# Side-chain swaps in a minibinder against a B12-binding domain

The target was a bacterial B12-binding domain-containing protein.

Target sequence: MANRIKVLLTKPTHDAHDRGARYLARKFRDAGFEVVFTNFLVAEEIIATALQEDVDVIGVSSSAGGHMPVFEELMSGLAAASVDDVLVIGGGIIPDVDARVLAGLGVPAVFGPGASAESAVEFIKEHVRQRSAV

Starting binder sequence: SKEALRELQRDHERIMDEFDDNIRELKRKAGGKAKEDVADLEEFKQDIDNEFKGMIESMKKMIAANQ

Modelled complex:
Amino acid sequence: MANRIKVLLTKPTHDAHDRGARYLARKFRDAGFEVVFTNFLVAEEIIATALQEDVDVIGVSSSAGGHMPVFEELMSGLAAASVDDVLVIGGGIIPDVDARVLAGLGVPAVFGPGASAESAVEFIKEHVRQRSAV
Amino acid sequence: SKEALRELQRDHERIMDEFDDNIRELKRKAGGKAKEDVADLEEFKQDIDNEFKGMIESMKKMIAANQ
């Protein structure tokens, strides 16, 4: 049995050009992660999928704006469901000022669209919570 | 503000350069084996370029409207 890190990679449904997210999903799979790739309309869909798939990581990619309400609702909903062992990261066009706010909400890293996939892989490996660790 | 616009334009240029560097490195390391990856990254670059152009245009209109 492989204890693969499982990543939910998701982007808004209104973002019709998803090749960046598919490229990232492929790079994550090459690095040994299991990847679930979805679109969402509302944060509740992200949470439902994360619970159903029992993911270790949620990566929200947003390049068309409107990201702050999504992250706020996601983090609030995870807290309400008592989910505290899932790493949440951001990606896409997210201003530095927003990234600093996101860090305070429990989203410790945002990877701009020009960042290497390898940097995201290393961050995930370093920060993902061990689910079977005692 | 005009300072926010300049920062957005600098970010646009920097991110496009980062895409170009990543694509160049991918082609160098993998050659023809990376065709699908290069195509996907080129389209991703185009999507991001379009988003920046839209944001920059909107900000220019907002600044002009406040003149």

Every structure and every effect on binding described here was computed, not measured.

## Design 1: F44I

Once F44I was introduced, the predicted interaction with the target strengthened. On the binder's second helix, Phe44 had rested against target Gly20 and Pro113. Ile44 kept Gly20 and exchanged Pro113 for Arg19 and Tyr23, suggesting that a compact, branched side chain fitted this target helix better. Binder Asn22 also gained a hydrogen bond to the backbone of target Ala115. This design became the current lead.

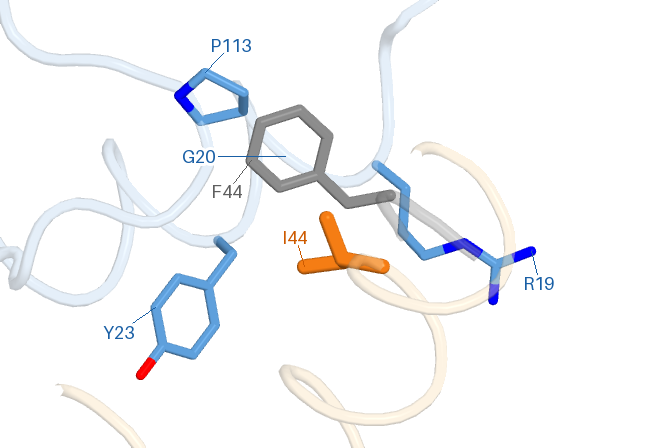
F44I among target Arg19, Gly20, Tyr23 and Pro113, with the old side chain gray, the new one orange and target residues blue. In every panel, a dashed line is a polar contact in that particular model; the text follows the consensus of the predictions, so the two can differ.

## Design 2: R14N+L41W

When R14N+L41W was modeled, the complex was greatly destabilized. Binder Arg14 had formed a salt bridge with target Asp96, and binder Leu41 had leaned on target Tyr23. The variant could not be placed reliably, so its contacts were unknown. Lost charge, added bulk or both may have been responsible, and neither swap was kept.

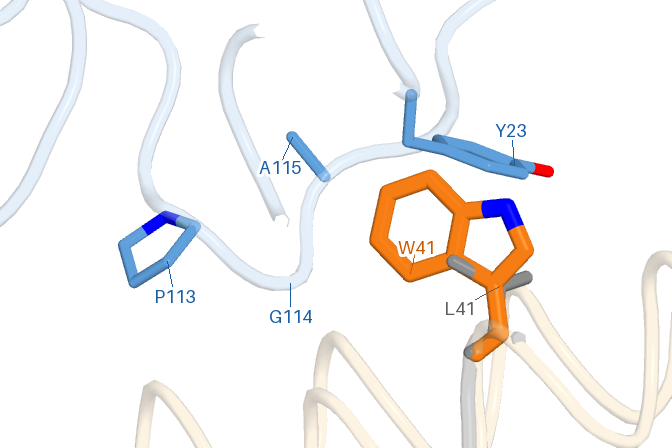
L41W laid onto the earlier design's pose, with target Tyr23, Pro113, Gly114 and Ala115.

## Design 3: D37S

Following D37S, the binder was predicted to bind far more weakly than the current lead. Asp37, on its second helix, had touched target Tyr23 and paired with the positive charges of Arg26 and Lys27. Neutral serine cannot form salt bridges, which may explain why no dependable binding arrangement emerged. Asp37 stayed.

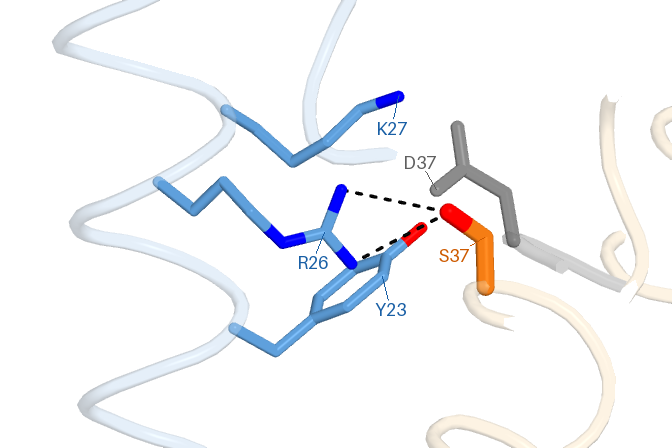
D37S beside target Tyr23, Arg26 and Lys27.

## Design 4: I15K

The binder with I15K was expected to bind more avidly than the current lead. On its first helix, Lys15 preserved the contact that Ile15 had made with target Pro113, plausibly because lysine has a long hydrocarbon stem beneath its charged tip. That tip may also have suited the nearby target Asp96. Binder Glu18 gained contact with target Gly112 and a hydrogen bond to the Gly114 backbone. I15K joined F44I in the current lead.

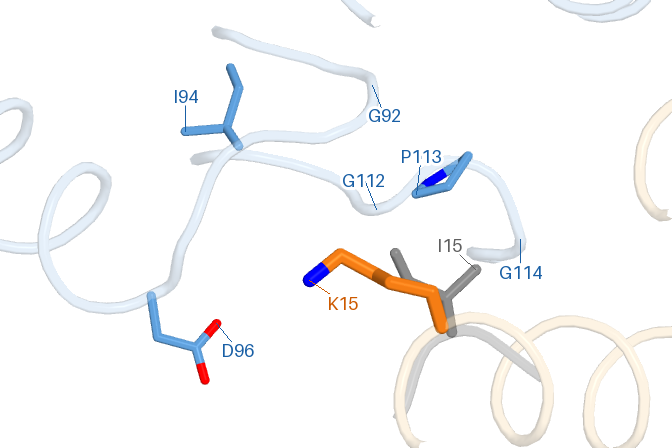
I15K with target residues including Ile94, Asp96, Gly112 and Pro113.

## Design 5: D40F+D47H

With D40F+D47H in place, the computed interaction weakened sharply. Binder Asp40 had touched target Tyr23 and formed a salt bridge with Arg26; Phe40 lay against target Arg19 and Tyr23 without that bridge. Binder Asp47 had only grazed target His17 and Arg19, and its histidine replacement grazed His17 alone. Removing both acids beside an arginine-rich surface may have been costly, though their shares could not be separated. The pair was dropped.

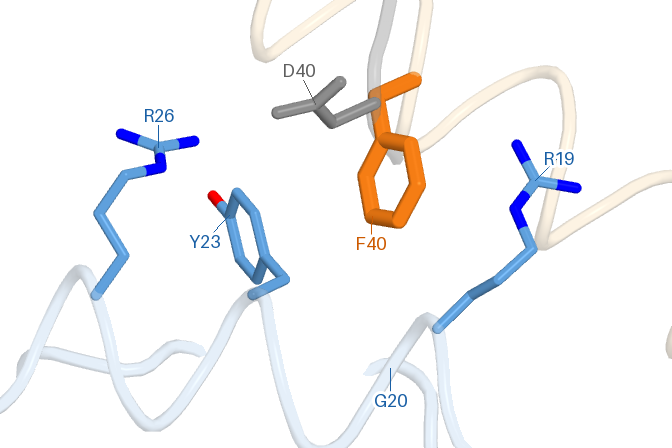
D40F near target Arg19, Gly20, Tyr23 and Arg26.

## Design 6: F19L+D37I

Modeling F19L+D37I left the complex much less stable, and the current lead stood. Binder Phe19 had covered target Pro113 and Gly114, while binder Asp37 had engaged target Tyr23, Arg26 and Lys27. The variant had no trustworthy placement. Losing the acid could have been enough, as with D37S, so the effect of Leu19 remained unknown.

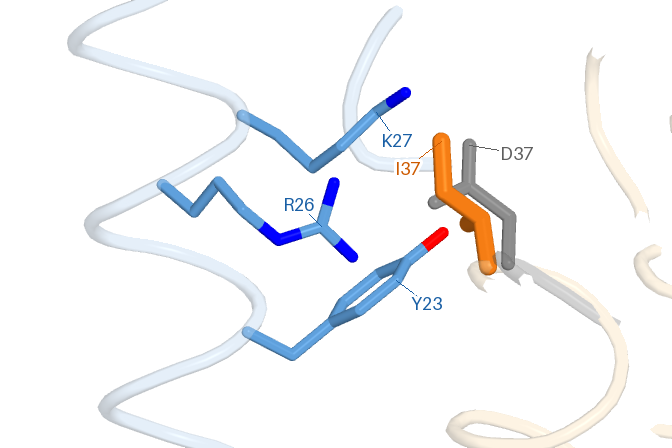
D37I superimposed on the earlier design's pose, with target Tyr23, Arg26 and Lys27.

## Design 7: E18N+F19D

After E18N+F19D, predicted binding was far weaker. Binder Glu18 had lain along target Gly112, Gly114 and Ala115, hydrogen bonding to the backbone of the latter two; the shorter Asn18 merely touched Gly114. Binder Asp19 kept phenylalanine's contact with target Pro113 and hydrogen bonded to the Gly114 backbone, but binder Asn22 lost its own bond there. The new bond apparently could not repay the reduced coverage of this loop, and both swaps were discarded.

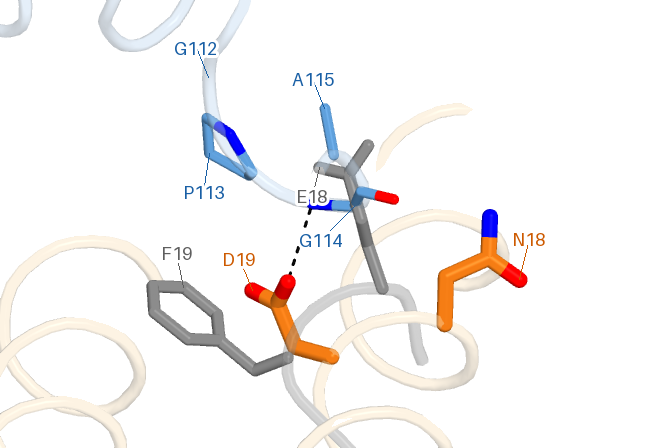
E18N+F19D along target Gly112, Pro113, Gly114 and Ala115.

## Design 8: D40Q+D47Q

The binder carrying D40Q+D47Q was expected to bind less avidly than the current lead. Its Gln40 still touched target Tyr23 but offered Arg26 a hydrogen bond in place of a salt bridge. Binder Gln47 engaged the target more closely than aspartate had, touching His17 and hydrogen bonding to Arg19. Neutral amides may have attracted these arginines less than the acids did. Neither was retained.

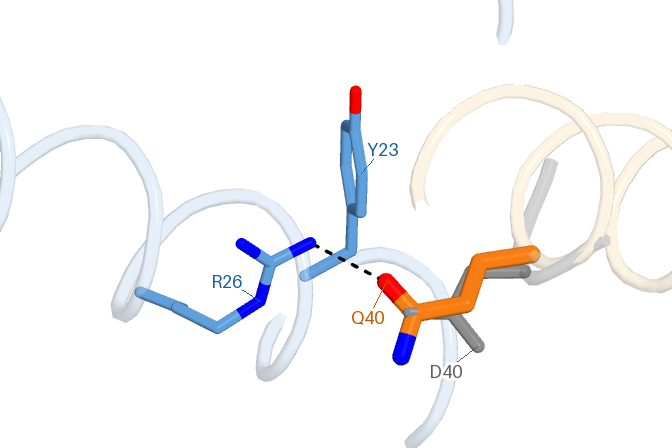
D40Q next to target Tyr23 and Arg26.

## Design 9: D40T+F52M

Once D40T+F52M was introduced, the predicted interaction persisted almost unaltered. Binder Thr40 kept contact with target Tyr23 but lost the bridge to Arg26, and binder Met52 took over phenylalanine's contact with target Ile93. The bridge from position 40 thus seemed dispensable, unless methionine offset its loss. The current lead was unchanged.

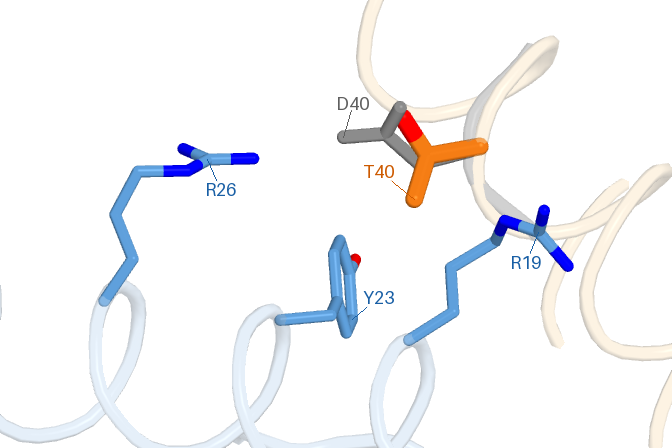
D40T with target Arg19, Tyr23 and Arg26.

## Design 10: F52L

When F52L was modeled, the complex was destabilized. Binder Leu52 still met target Ile93, as Phe52 had, but binder Glu18 lost its contact with target Gly112 and its hydrogen bond to Gly114. Leucine's shorter reach may have shifted the fit against the target loops, although the contacts gave no firm explanation. Phe52 stayed.

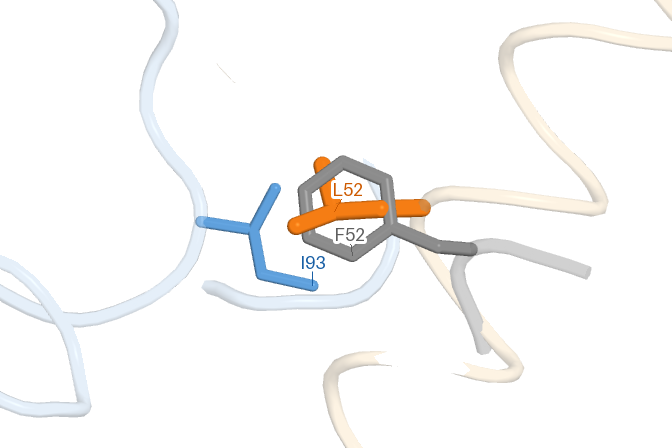
F52L beside target Ile93.

## Design 11: E18S+F52H

Following E18S+F52H, the binder was predicted to bind much more weakly, and its position on the target became uncertain. Serine was probably too short to reproduce binder Glu18's hydrogen bonds to target Gly114 and Ala115, while histidine brought polarity where binder Phe52 had met the hydrophobic target Ile93. Either could have mattered, and both were left behind.

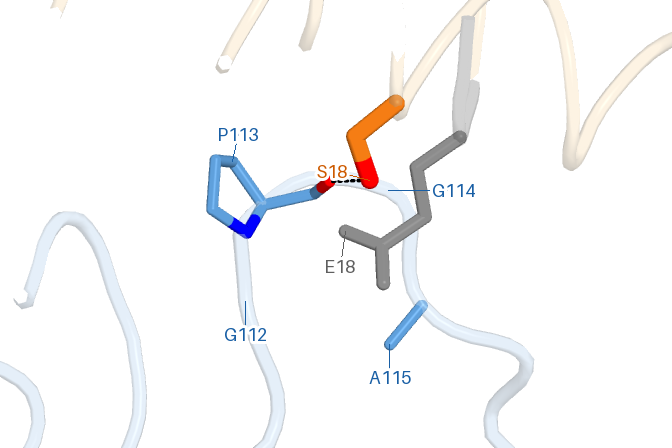
E18S near target Gly112, Pro113, Gly114 and Ala115.

## Design 12: E51L+F52N

The binder with E51L+F52N was expected to bind far less avidly than the current lead. Its Glu51 had touched target His17 and Ile93, with binder Phe52 also against Ile93. No reliable arrangement was found for the variant. Small, polar asparagine was plausibly a poor partner for isoleucine, but losing the glutamate may also have counted. The pair was set aside.

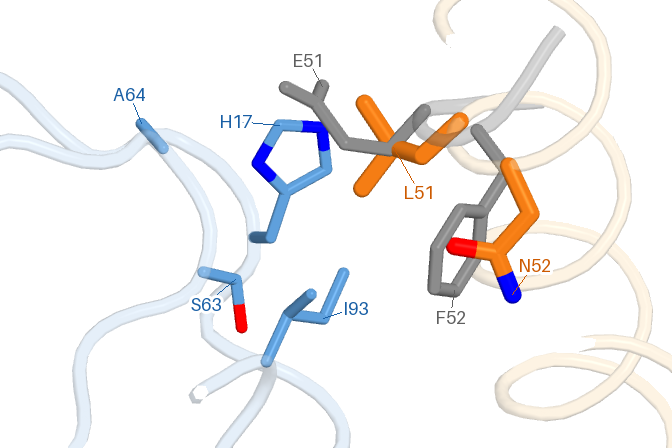
E51L+F52N with target His17, Ser63, Ala64 and Ile93.

## Design 13: A30G+E43L

With A30G+E43L introduced, the computed interaction strengthened. Binder position 30, in a loop, made no lasting target contact as alanine or glycine. Binder Leu43 lay against target Arg19 as Glu43 had, though without the salt bridge. Elsewhere, binder Lys33 gained a salt bridge with target Asp30, and binder Asp37 settled against target Lys27. Leucine may have suited arginine's hydrocarbon stem, or glycine may have let the second helix adjust; neither was tested alone. Both entered the current lead.

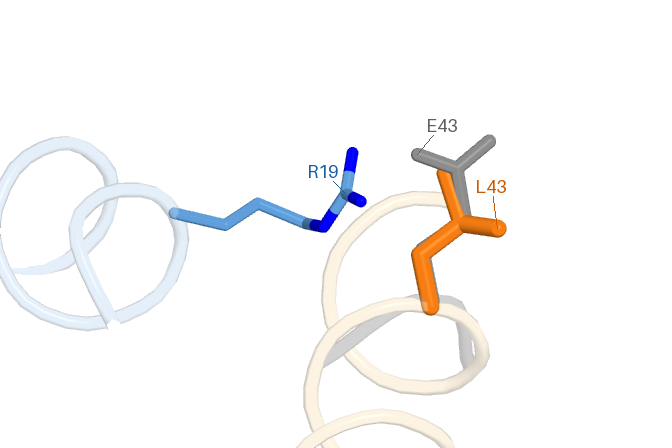
E43L beside target Arg19.

## Design 14: I44D

When I44D was modeled, the complex was severely destabilized. Binder Ile44 had contacted target Arg19, Gly20 and Tyr23, whereas Asp44 reached only Arg19 and formed no salt bridge with it. The likely cost was lost hydrophobic contact, together with a charge partly shielded from water. Ile44 was kept.

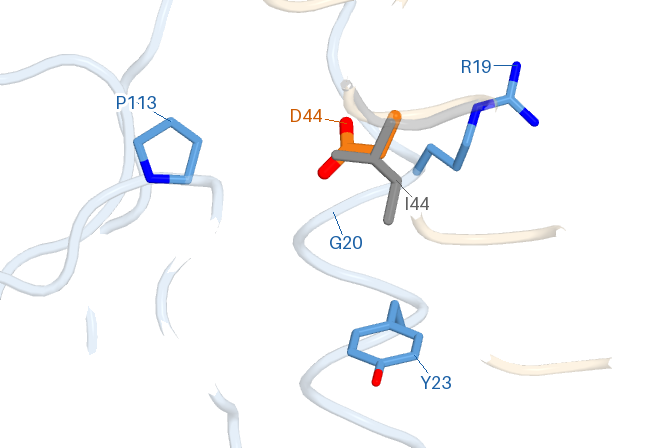
I44D among target Arg19, Gly20, Tyr23 and Pro113.

## Design 15: D47E

Following D47E, the binder was predicted to bind about as strongly as before. In the current lead, binder Asp47 now formed a salt bridge with target Arg19. Glu47 preserved it and also rested against that arginine, while binder Glu18 lost its hydrogen bond to target Ala115. Either acid seemed to serve, and Asp47 remained.

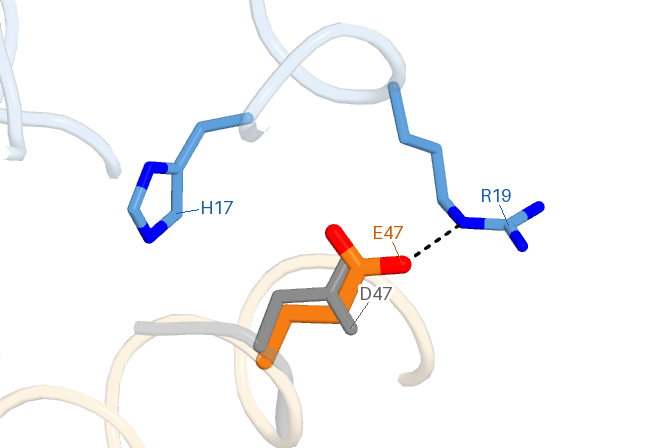
D47E near target His17 and Arg19.

## Design 16: E51D+M55F

The binder bearing E51D+M55F was expected to bind less avidly than the current lead. Its Glu51 had lain against target His17 and Ile93, but the shorter Asp51 only hydrogen bonded to His17. Binder Phe55 failed to maintain methionine's contact with target Ile93. Both swaps withdrew cover from that isoleucine, a plausible reason for the decline, and neither was adopted.

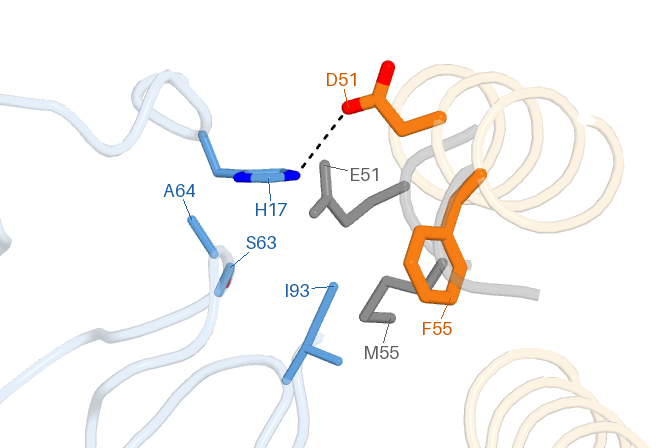
E51D+M55F with target His17, Ser63, Ala64 and Ile93.

## Design 17: L41W

Once L41W was introduced alone, the predicted interaction weakened drastically. Binder Leu41 had sat against target Tyr23, and with tryptophan there the binder had no convincing placement, perhaps because the large ring did not fit. This swap could therefore have accounted for design 2 without any contribution from R14N. Leu41 stayed.

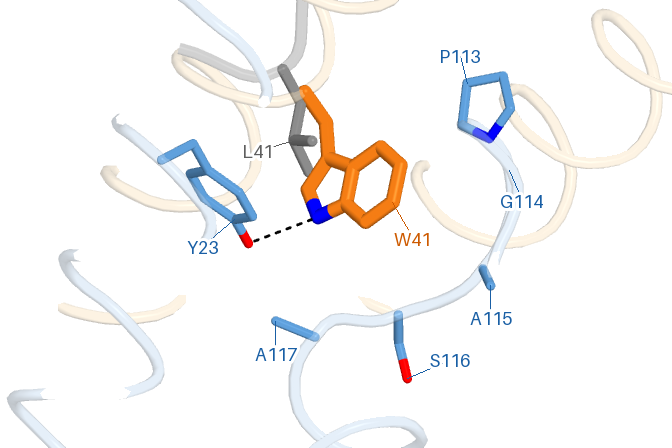
L41W with target Tyr23 and the stretch from Pro113 to Ala117.

## Design 18: D37L

When D37L was modeled, the complex was greatly destabilized. Binder Leu37 kept contact with target Tyr23 but lost aspartate's salt bridges to Arg26 and Lys27, and the bridge from binder Lys33 to target Asp30 also disappeared. Leucine roughly resembles aspartate in shape, which pointed to charge as the missing property. The swap was rejected.

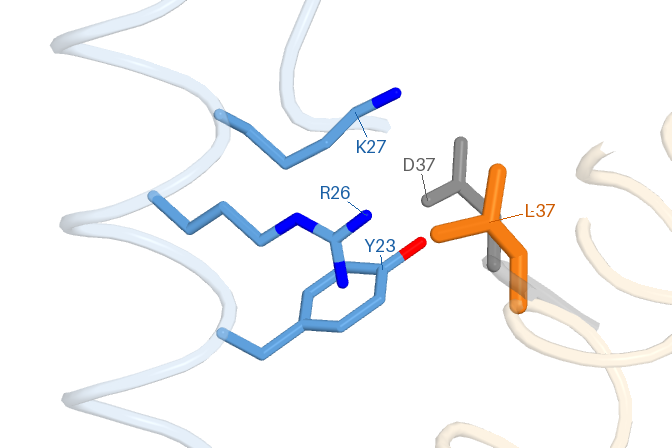
D37L beside target Tyr23, Arg26 and Lys27.

## Design 19: D37A

Following D37A, the binder was predicted to bind more weakly, and the current lead stood. Binder Ala37 touched only target Tyr23, and the same salt bridges vanished as with leucine. The penalty was milder than for leucine or serine, a difference the contacts did not explain, but every replacement tried was consistent with a preference for negative charge.

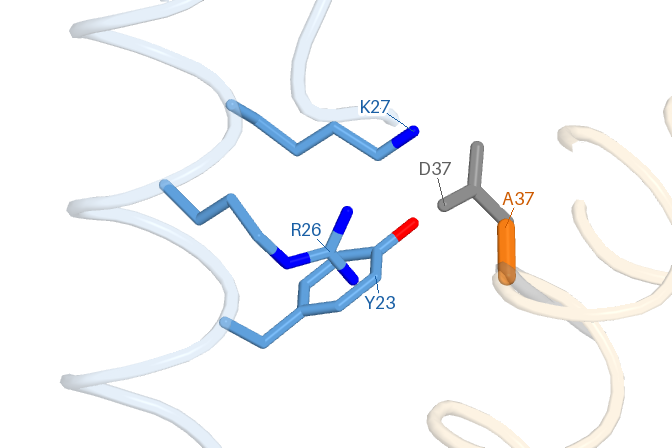
D37A next to target Tyr23, Arg26 and Lys27.

## The final design and what this target favors

The best design overall was design 13, carrying I15K+A30G+E43L+I44 in place of Phe44, that is, all the retained swaps. It was predicted to bind far better than the starting binder, with a confidently modeled interface.

Final binder sequence: SKEALRELQRDHERKMDEFDDNIRELKRKGGGKAKEDVADLELIKQDIDNEFKGMIESMKKMIAANQ

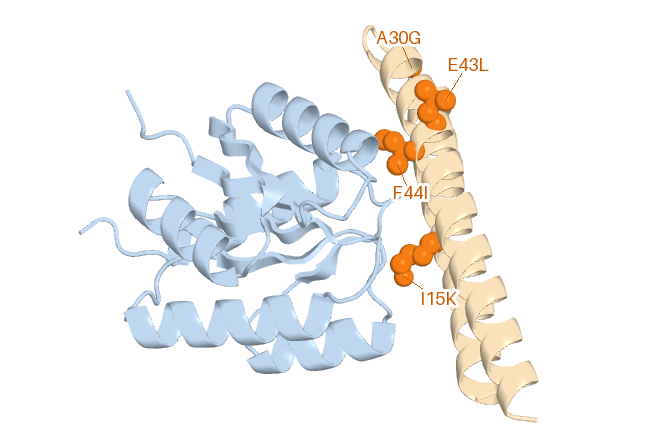
The whole final complex, with the target pale blue, the binder pale orange and the side chains that differ from the start as orange spheres.

Along the target helix bearing Arg19, Tyr23, Arg26 and Lys27, the predictions favored medium-sized aliphatic side chains flanked by acids. The binder's Asp37, Leu41 and Ile44 had the clearest support, while Leu43 was favored only in company with Gly30. Binder position 47 accepted either acid, and position 40 tolerated threonine alongside Met52.

At the target loop from Gly112 to Ser116, the favored binder offered backbone hydrogen bonds from Glu18 and Asn22 and close packing from Lys15 and Phe19. In the final model, its Arg14 and Lys15 also formed salt bridges with target Asp96. Target Ile93 was covered by the binder's hydrophobic Ile48, Phe52 and Met55, together with the long side chain of Glu51.

The predictions disfavored a neutral residue at binder position 37, tryptophan at 41, aspartate at 44 and leucine at 52. On the less direct evidence of paired swaps, they also argued against shortening Glu18, making position 52 polar, or removing the acids at 40 and 47 together.